The target was a methyltransferase domain protein from Bacteriovorax sp. Seq25_V, with this sequence: MIQQDESTLLSFEQEKERYSHHNNDSEDPGYIKFLKQLTDPLLDYIDKDARGLDFGCGPGPTISKILAEENISCDNYDPAFFPDKELLATTYDFVTSSEVFEHLHQPREVIENVWSLVRPGGLLAIMTVFYPGNQDEFPKWWYKNDPTHVCFYNEQVFEYIANKLNAEILSMNKKIVILRRAL

The starting nanobody, numbered sequentially along its chain, was: QVQLAESGGGLVQAGGSLRLSCAASGRTSDIEAMGWFRQAPGKERDFVAGILIESGNTYYADSVKGRFTITRDNYKNTLYLQMDSLKPEDTAVYYCKGRLFDRRTRRDYDVWGQGTLVTVSS

Here is the predicted structure of the unmutated complex.
């Protein structure tokens, strides 16, 4: 498990400001192309009538717009920008999460809560920054409740997460992971 | 083919408590989530609280968080809403909702109860 020490962690106000400066721009063709690295393989695994949620969509929801062009329904939730709790009180055929995991201070709690939104047979599609490193430490972080740290992710870490969730890895590279929830 | 029946509504003074029940019958194994909604006169139906059946995770509207508690009895297929520290603005018809997934048709659909009136007097 790779984690930042407390001296490199952003305060809540700095994290909010950083999110604002990295606005996801749904009109930016480069950002759309970047997100299609996740949505393109996701589309191979979902039915045309699938219903999804983009978790942590930020101030400018873009995944849902990309999927709408393929006639795929996708709601938008973000605790700061789109905080409608009703969207969390249901389940989905798929959940997407882009640029969320690298900011988690409580990875187990958040990951398990996001996973609970995925119905049996459904998918969790993740795009995040991968770092090579100390996957042997991640099990300690899985059980740790320390809000002053964030975790680094890589292929071995996602293999560990998939095992803990009893999930199948459908696709994985150095940017994305798609997990399937067992029936 | 799921039916929901609410009970437990009534008149209560501000600061008081009330417990709503929602009995589910029929093909209840298709239910993936349940929740409570409320509708005050002349207003839209608002989300109050919800629970995911598999995980047991609960979610609350900000206006009721800390005052209301949603629970479910799996054996009785009954959803509860414990409402404490009631305020006049909690006055509404309260509806139970079930979110179902039919595996054969692969369709989501909602089932609603008939509603139960809660009146909170000042």
């Amino acid at each position: 498990m790779i984690q930042q020490d407390e001296s490199t962690l952003l305060s809540f106000e700095q994290e909010k400001e950083r999110y604002s400066h990295h606005n996801n721009d749904s009109e930016d063709p480069g950002y759309i192309k970047f997100l299609k690295q996740l949505t393109d393989p996701l589309l191979d695994y979902i039915d045309k009538d699938a219903r999804g949620l983009d978790f942590g969509c930020g101030p400018g929801p873009t995944i849902s717009k990309i999927l709408a062009e393929e006639n795929i329904s996708c709601d938008n939730y973000d605790p700061a920008f789109f905080p409608d709790k009703e969207l969390l009180a249901t389940t989905y055929d798929f959940v997407t999460s882009s640029e969320v995991f690298e900011h988690l201070h409580q990875p187990r709690e958040v990951i398990e809560n996001v996973w609970s939104l995925v119905r049996p047979g459904g998918l969790l599609a993740i795009m995040t920054v991968f770092y090579p490193g100390n996957q042997d430490e991640f099990p300690k972080w899985w059980y740790k409740n320390d809000p002053t740290h964030v975790c680094f992710y890589n292929e071995q870490v996602f293999e560990y997460i998939a095992n803990k969730l009893n999930a199948e890895i459908l696709s994985m590279n150095k940017k994305i992971v798609i997990l399937r929830r067992a029936l | 083919q799921v039916q929901l029946a609410e009970s437990g509504g009534g008149l209560v003074q501000a600061g008081g408590s009330l417990r709503l029940s929602c009995a589910a019958s029929g093909r209840t194994s298709d239910i993936e989530a349940m929740g409570w909604f409320r509708q005050a006169p002349g207003k839209e139906r608002d989300f109050v609280a919800g629970i995911l059946i598999e995980s047991g995770n609960t979610y609350y509207a900000d206006s009721v968080k800390g005052r209301f508690t949603i629970t479910r009895d799996n054996y009785k297929n009954t959803l509860y809403l414990q409402m404490d520290s009631l305020k006049p603005e909690d006055t509404a018809v309260y509806y139970c909702k079930g979110r179902l997934f039919d595996r054969r048709t692969r369709r989501d659909y909602d089932v609603w109860g008939q509603g139960t009136l809660v009146t909170v007097s000042s």

All structures and binding outcomes here came from computation rather than measurement.

The first variant put phenylalanine in place of the nanobody's Leu52, in CDR2, and leucine in place of Phe101, in CDR3. It ranked far worse than the starting design. Leu52 had rested against the target's Ala89, Thr90 and Ser116, and Phe101 against its Arg119. Both replacements were hydrophobic, yet no reliable binding pose emerged, suggesting that shape mattered at one or both sites. The starting design remained the template, the best design so far.

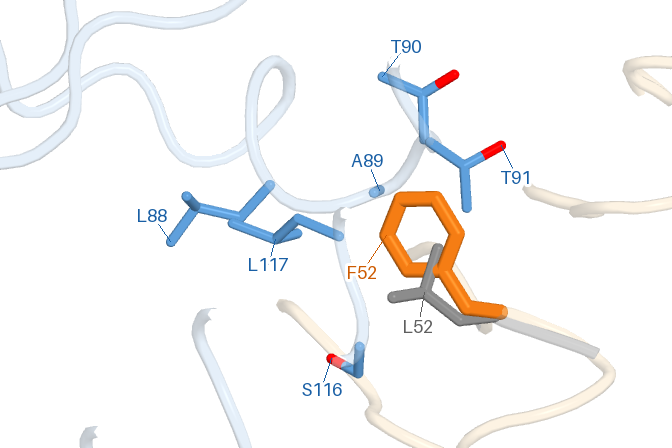
Phenylalanine in place of Leu52, overlaid on the template's pose near Ala89, Thr90 and Ser116, with the old side chain gray, the new one orange and target residues blue. Only one of the repeated predictions is pictured each time, with dashes for its possible hydrogen bonds; the discussion ignores those that don't recur across predictions.

Aspartate in place of Gly50 and methionine in place of Asn57, both in CDR2, ranked far worse. Gly50 had only grazed the target's Ala89, while Asn57 had hydrogen bonded to Asn113 and Ser116 on a target helix. The complex could not be modelled with confidence. Aspartate may have crowded a charge into a tight space, and methionine lacked the amide behind those bonds.

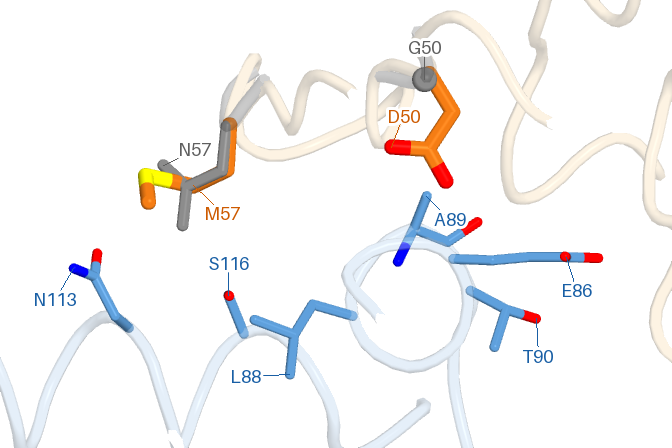
Aspartate in place of Gly50 and methionine in place of Asn57, overlaid on the template's pose near target Ala89, Asn113 and Ser116.

With lysine in place of Leu52 and tyrosine in place of CDR3's Arg106, the design ranked far worse and had no dependable pose. Arg106 had merely brushed the target's Asp47 and Asp93, so the likelier trouble was a charge on the uncharged patch that Leu52 had covered.

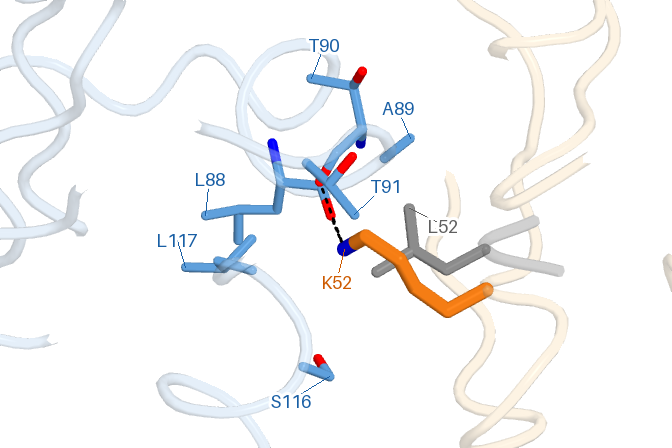
Lysine in place of Leu52, with target Ala89, Thr90 and Ser116.

Reversing two CDR3 charges, with glutamate in place of Arg99 and aspartate in place of Arg107, ranked far worse. Arg99 had sat near the target's Arg51, a repulsion that glutamate might have relieved, and Arg107 had made no consistent contact. Those contacts did not explain why the pose became uncertain.

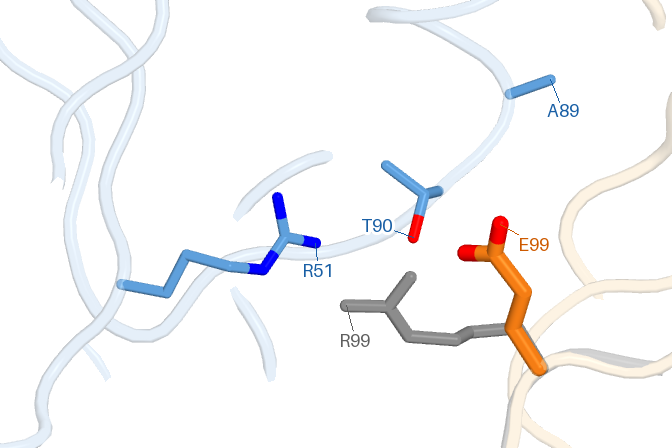
Glutamate in place of Arg99, overlaid on the template's pose near target Arg51 and Thr90.

Methionine in place of Phe101, together with glutamate in place of Asp108 in the same loop, ranked far worse. Asp108 had formed salt bridges with the target's Arg51 and Arg119, and Phe101 had leaned on Arg119. Glutamate kept the charge but lengthened its reach, while methionine traded a flat ring for a flexible chain. Either could have left the variant without a credible pose.

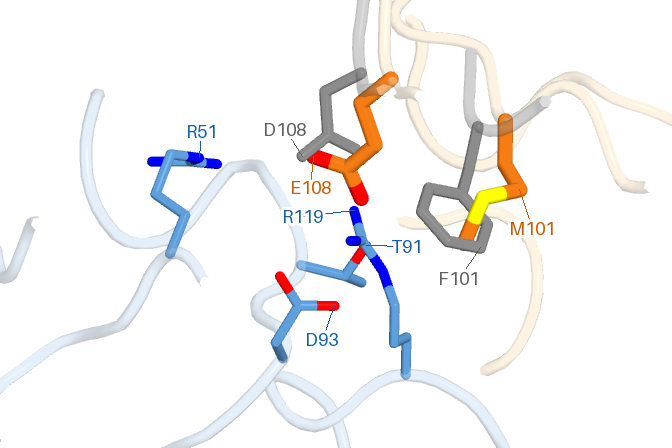
Methionine in place of Phe101 and glutamate in place of Asp108, overlaid on the template's pose near target Arg51 and Arg119.

Isoleucine in place of CDR2's Tyr59 and serine in place of CDR3's Arg104 ranked better, and both were carried into the template. Tyr59 had packed against the target's Leu88 and Ala89, and isoleucine kept those contacts while also reaching Lys85. Elsewhere, the nanobody's Lys97 gained a salt bridge to target Glu86. Position 104 made no lasting contact with either side chain, but neither mutation was tested alone, so the credit could not be assigned.

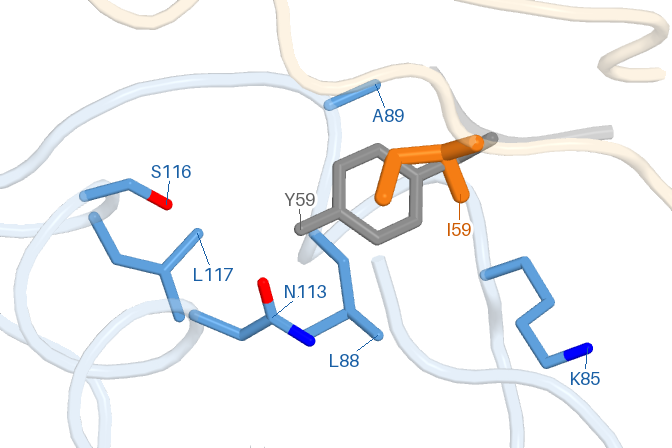
Isoleucine in place of Tyr59, with target Lys85, Leu88 and Ala89.

A variant with phenylalanine in place of Leu52 and valine in place of Asn57 ranked far worse, with no trustworthy pose. The ring may have been too bulky for leucine's seat on the target's Ala89, Thr90 and Ser116, and valine's side chain could not replace asparagine's hydrogen bonds to the target helix.

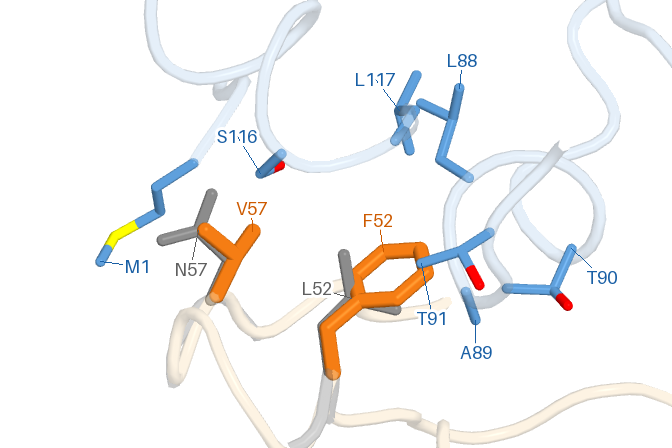
Phenylalanine in place of Leu52 and valine in place of Asn57, overlaid on the template's pose near target Ala89, Thr90 and Ser116.

Threonine in place of Leu52 and leucine in place of its CDR2 neighbour Thr58 also ranked far worse, although a pose survived. Thr52 touched the target's Ala89, Thr90 and Thr91 but no longer reached Ser116, and position 58 stayed out of steady contact. The nanobody's Glu54 gained packing on target Pro120, but hydrogen bonds from Asn57 to target Asn113 and from Arg99 to target Thr90 disappeared. Threonine was perhaps too short to span the patch.

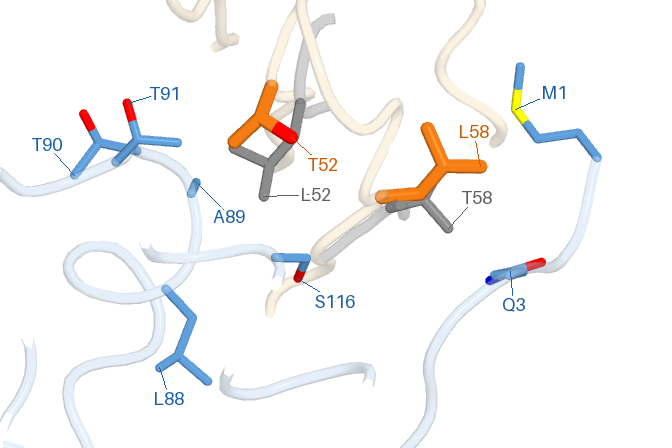
Threonine in place of Leu52 and leucine in place of Thr58, with target Ala89, Thr90, Thr91 and Ser116.

Asparagine in place of CDR1's Glu32, with tyrosine back in place of Ile59, ranked better and became the template. Glu32 had made a hydrogen bond to the target's Thr91 and a salt bridge to Arg119, whereas Asn32 only skimmed Thr91 and Pro120. Tyr59 covered the same target residues as isoleucine had.

The pose shifted, however. The nanobody's Arg99 gained a hydrogen bond to the backbone of Thr91, and Phe101 spread onto the target's Pro120 and Leu183. Asn57 lost its bond to Ser116, and the salt bridges from nanobody Asp62 and Lys97 to target Lys85 and Glu86 went too. The closer fit of CDR3 apparently outweighed those losses, though either mutation could have caused the shift.

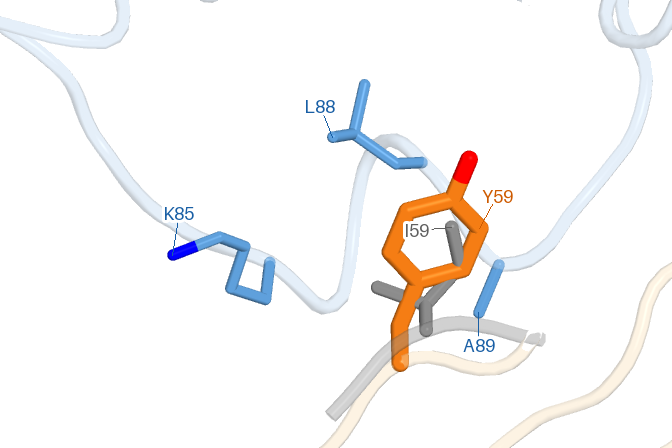
Tyrosine in place of Ile59, with target Lys85, Leu88 and Ala89.

Putting isoleucine in place of CDR1's Ala33 and threonine in place of Asn57 gave a design that ranked far worse and could not be placed reliably. Ala33 had lain just at the edge of the target's Ala89 and Thr90, possibly with no room for a branched side chain. Threonine, though polar, may have been too short to keep Asn57's bond to Asn113.

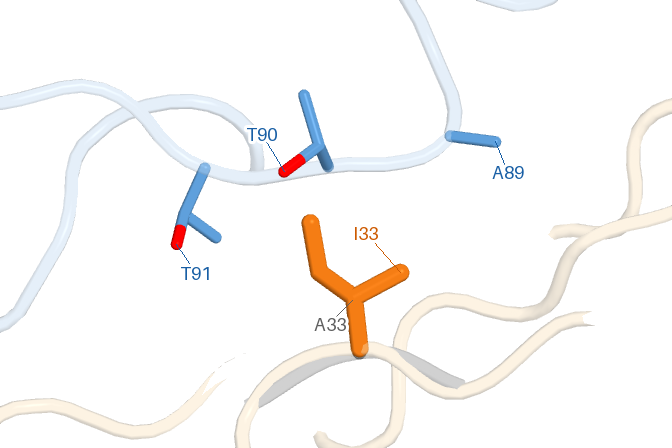
Isoleucine in place of Ala33, overlaid on the template's pose near target Ala89, Thr90 and Thr91.

Tryptophan in place of Leu52 and arginine in place of Phe101 ranked far worse. No convincing pose remained after this change to both packing sites. Tryptophan probably overfilled leucine's space, and arginine brought a positive charge to where the phenyl ring had lain against the target's Arg119, Pro120 and Leu183.

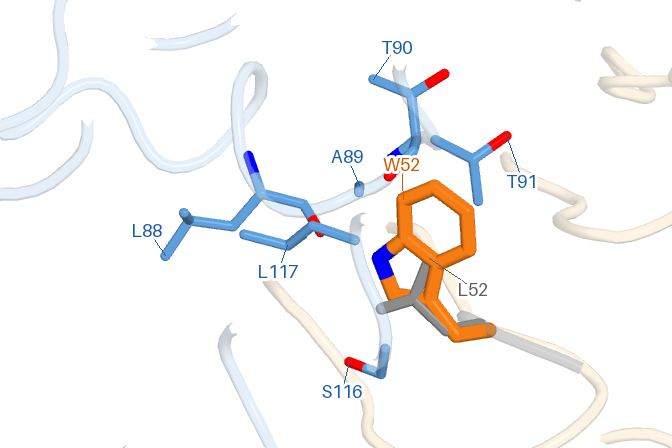
Tryptophan in place of Leu52, overlaid on the template's pose near target Ala89, Thr90 and Ser116.

Tyrosine in place of Asn57 and leucine in place of Arg106 ranked about level with the template and were not kept. Tyr57 packed against the target's Asn113 instead of hydrogen bonding to it, and Leu106 settled on Leu183, which arginine had only grazed. That hydrogen bond was thus dispensable here, perhaps because the new packing made up for it.

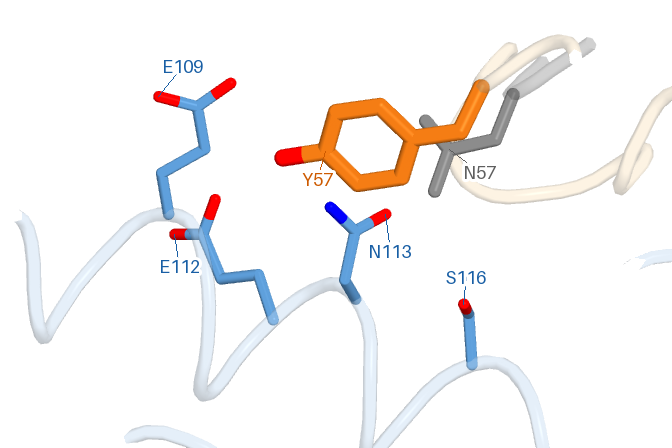
Tyrosine in place of Asn57, with target Glu112, Asn113 and Ser116.

The variant carrying aspartate in place of Asn32 and alanine in place of Arg99 ranked far worse, and its pose was uncertain. Asn32 had made only light contact, but Arg99 had hydrogen bonded to the target's Thr90 and the backbone of Thr91. Losing those bonds plausibly cost more than was gained by ending the repulsion with target Arg51, though the new charge at position 32 may have contributed.

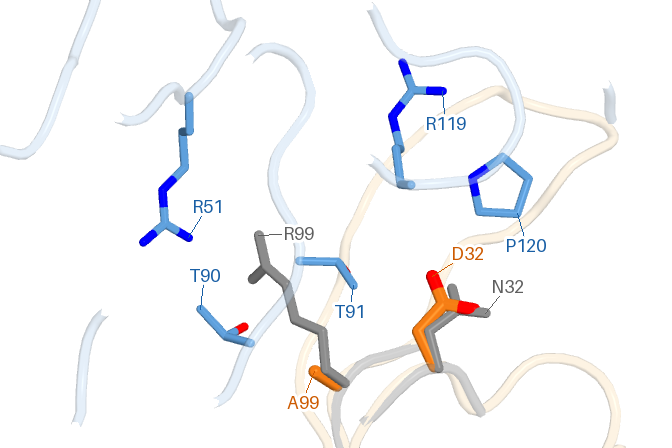
Aspartate in place of Asn32 and alanine in place of Arg99, overlaid on the template's pose near target Arg51, Thr90 and Thr91.

Serine in place of Asp108, on its own, ranked better and joined the template. By this stage Asp108 had lost its original salt bridges. It hydrogen bonded to the target's Thr91 and lay against Arg119, but also sat close to the negative Asp93. Serine's small, neutral side chain hydrogen bonded to Asp93 instead, and turning a repulsion into a bond was the likely benefit. The nanobody's Asn32 also settled onto Thr91, while Arg99 lost its bond to Thr90.

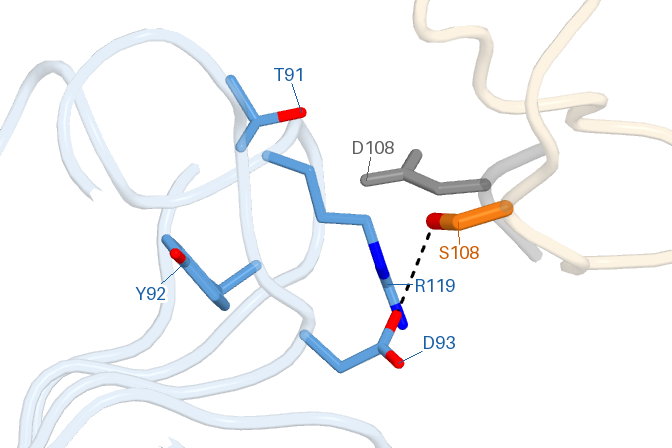
Serine in place of Asp108, with target Thr91, Asp93 and Arg119.

Glutamine in place of Phe101, with aspartate back in place of Ser108, ranked worse. Gln101 scarcely met the target's Arg119 and Pro120 and lost Leu183, as might be expected when a polar amide replaces a broad ring. Asp108 returned to Thr91 and Arg119, giving up the bond to Asp93. Hydrogen bonds gained from Arg99 to target Thr90 and from the Arg106 backbone to target Arg119 did not compensate. Since aspartate had already ranked below serine, glutamine's share of the loss was unclear.

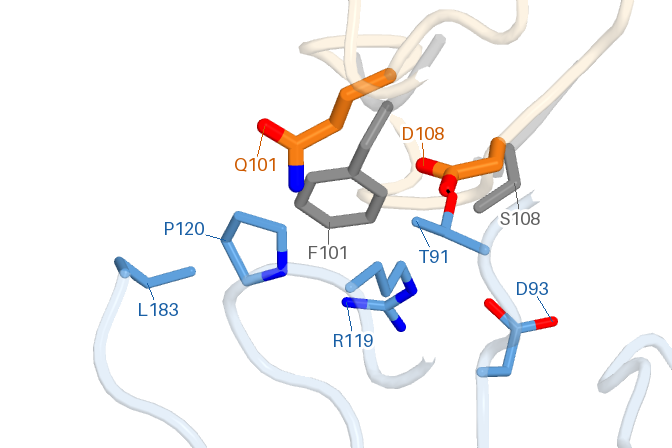
Glutamine in place of Phe101 and aspartate in place of Ser108, with target Asp93, Arg119, Pro120 and Leu183.

Tyrosine in place of Leu52, with nothing else changed, ranked far worse. This mutation was enough to leave the nanobody without a reliable pose. Alongside the phenylalanine, tryptophan, lysine and threonine variants, it suggested that the patch formed by the target's Ala89, Thr90 and Ser116 suited a nonpolar side chain of about leucine's size.

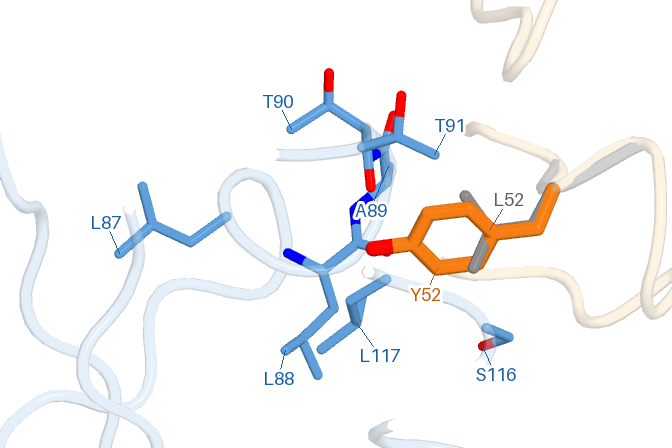
Tyrosine in place of Leu52, overlaid on the template's pose near target Ala89, Thr90 and Ser116.

Lysine in place of Leu52 and arginine in place of Ser108 ranked far worse, again without a dependable pose. Arginine might in principle have paired with the target's Asp93, serine's partner, but it also brought a long, positive side chain near Arg119. Lysine probably suited leucine's patch poorly, which could have hidden any effect at position 108.

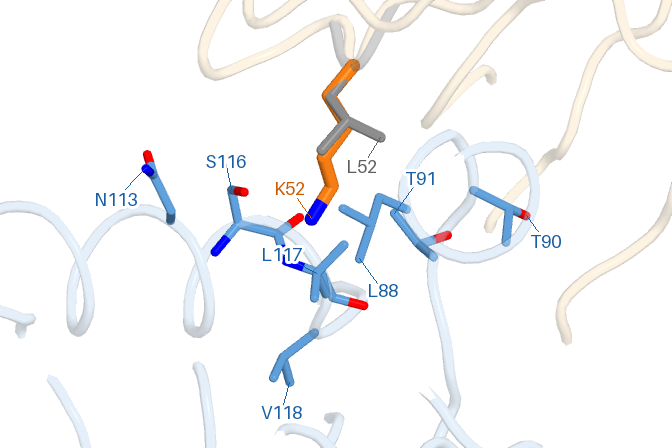
Lysine in place of Leu52, overlaid on the template's pose near target Thr90, Ser116 and Leu117.

The best design overall had asparagine in place of Glu32, serine in place of Arg104 and serine in place of Asp108. It ranked far better than the start and had a confidently predicted interface. Its sequence was: QVQLAESGGGLVQAGGSLRLSCAASGRTSDINAMGWFRQAPGKERDFVAGILIESGNTYYADSVKGRFTITRDNYKNTLYLQMDSLKPEDTAVYYCKGRLFDRSTRRSYDVWGQGTLVTVSS

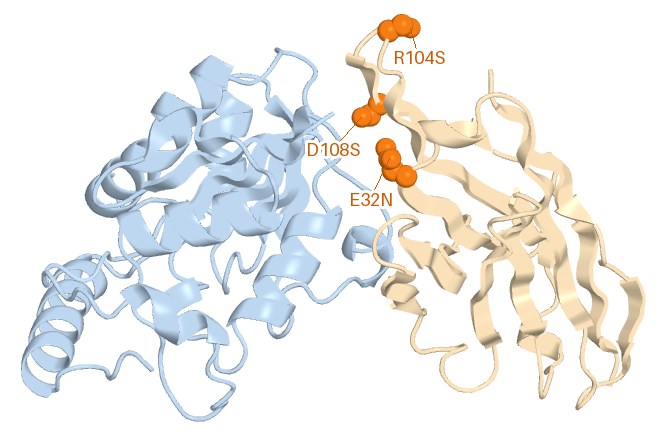
The whole final complex, with the target pale blue, the nanobody pale orange and side chains that differ from the start as orange spheres.

Against this target, the predictions favored a binder that covered the stretch from Lys85 to Thr91 with well-fitted, mostly nonpolar side chains. Leu52 lay across the target's Ala89, Thr90 and Ser116, supported by Tyr59, a small Ala33 and the framework's Phe37 and Phe47. Phe101 supplied an aromatic face for the target's Arg119, Pro120 and Leu183.

Around that packing, the predictions favored Arg99 bonding to the backbone of target Thr91, a small neutral hydrogen bond donor at position 108 facing target Asp93 and, less certainly, a neutral Asn32. Asn57 bonded to target Asn113, though tyrosine was tolerated there in one pairing. The final model also held salt bridges from Glu54 and Arg107 to the target's Arg181 and Asp49, neither tested on its own.

The clearest things to avoid were an aromatic ring at position 52 and, in the final pose, a negative charge beside target Asp93. Every other variant that replaced Leu52, Arg99 or Phe101 also ranked worse, though each carried a second mutation.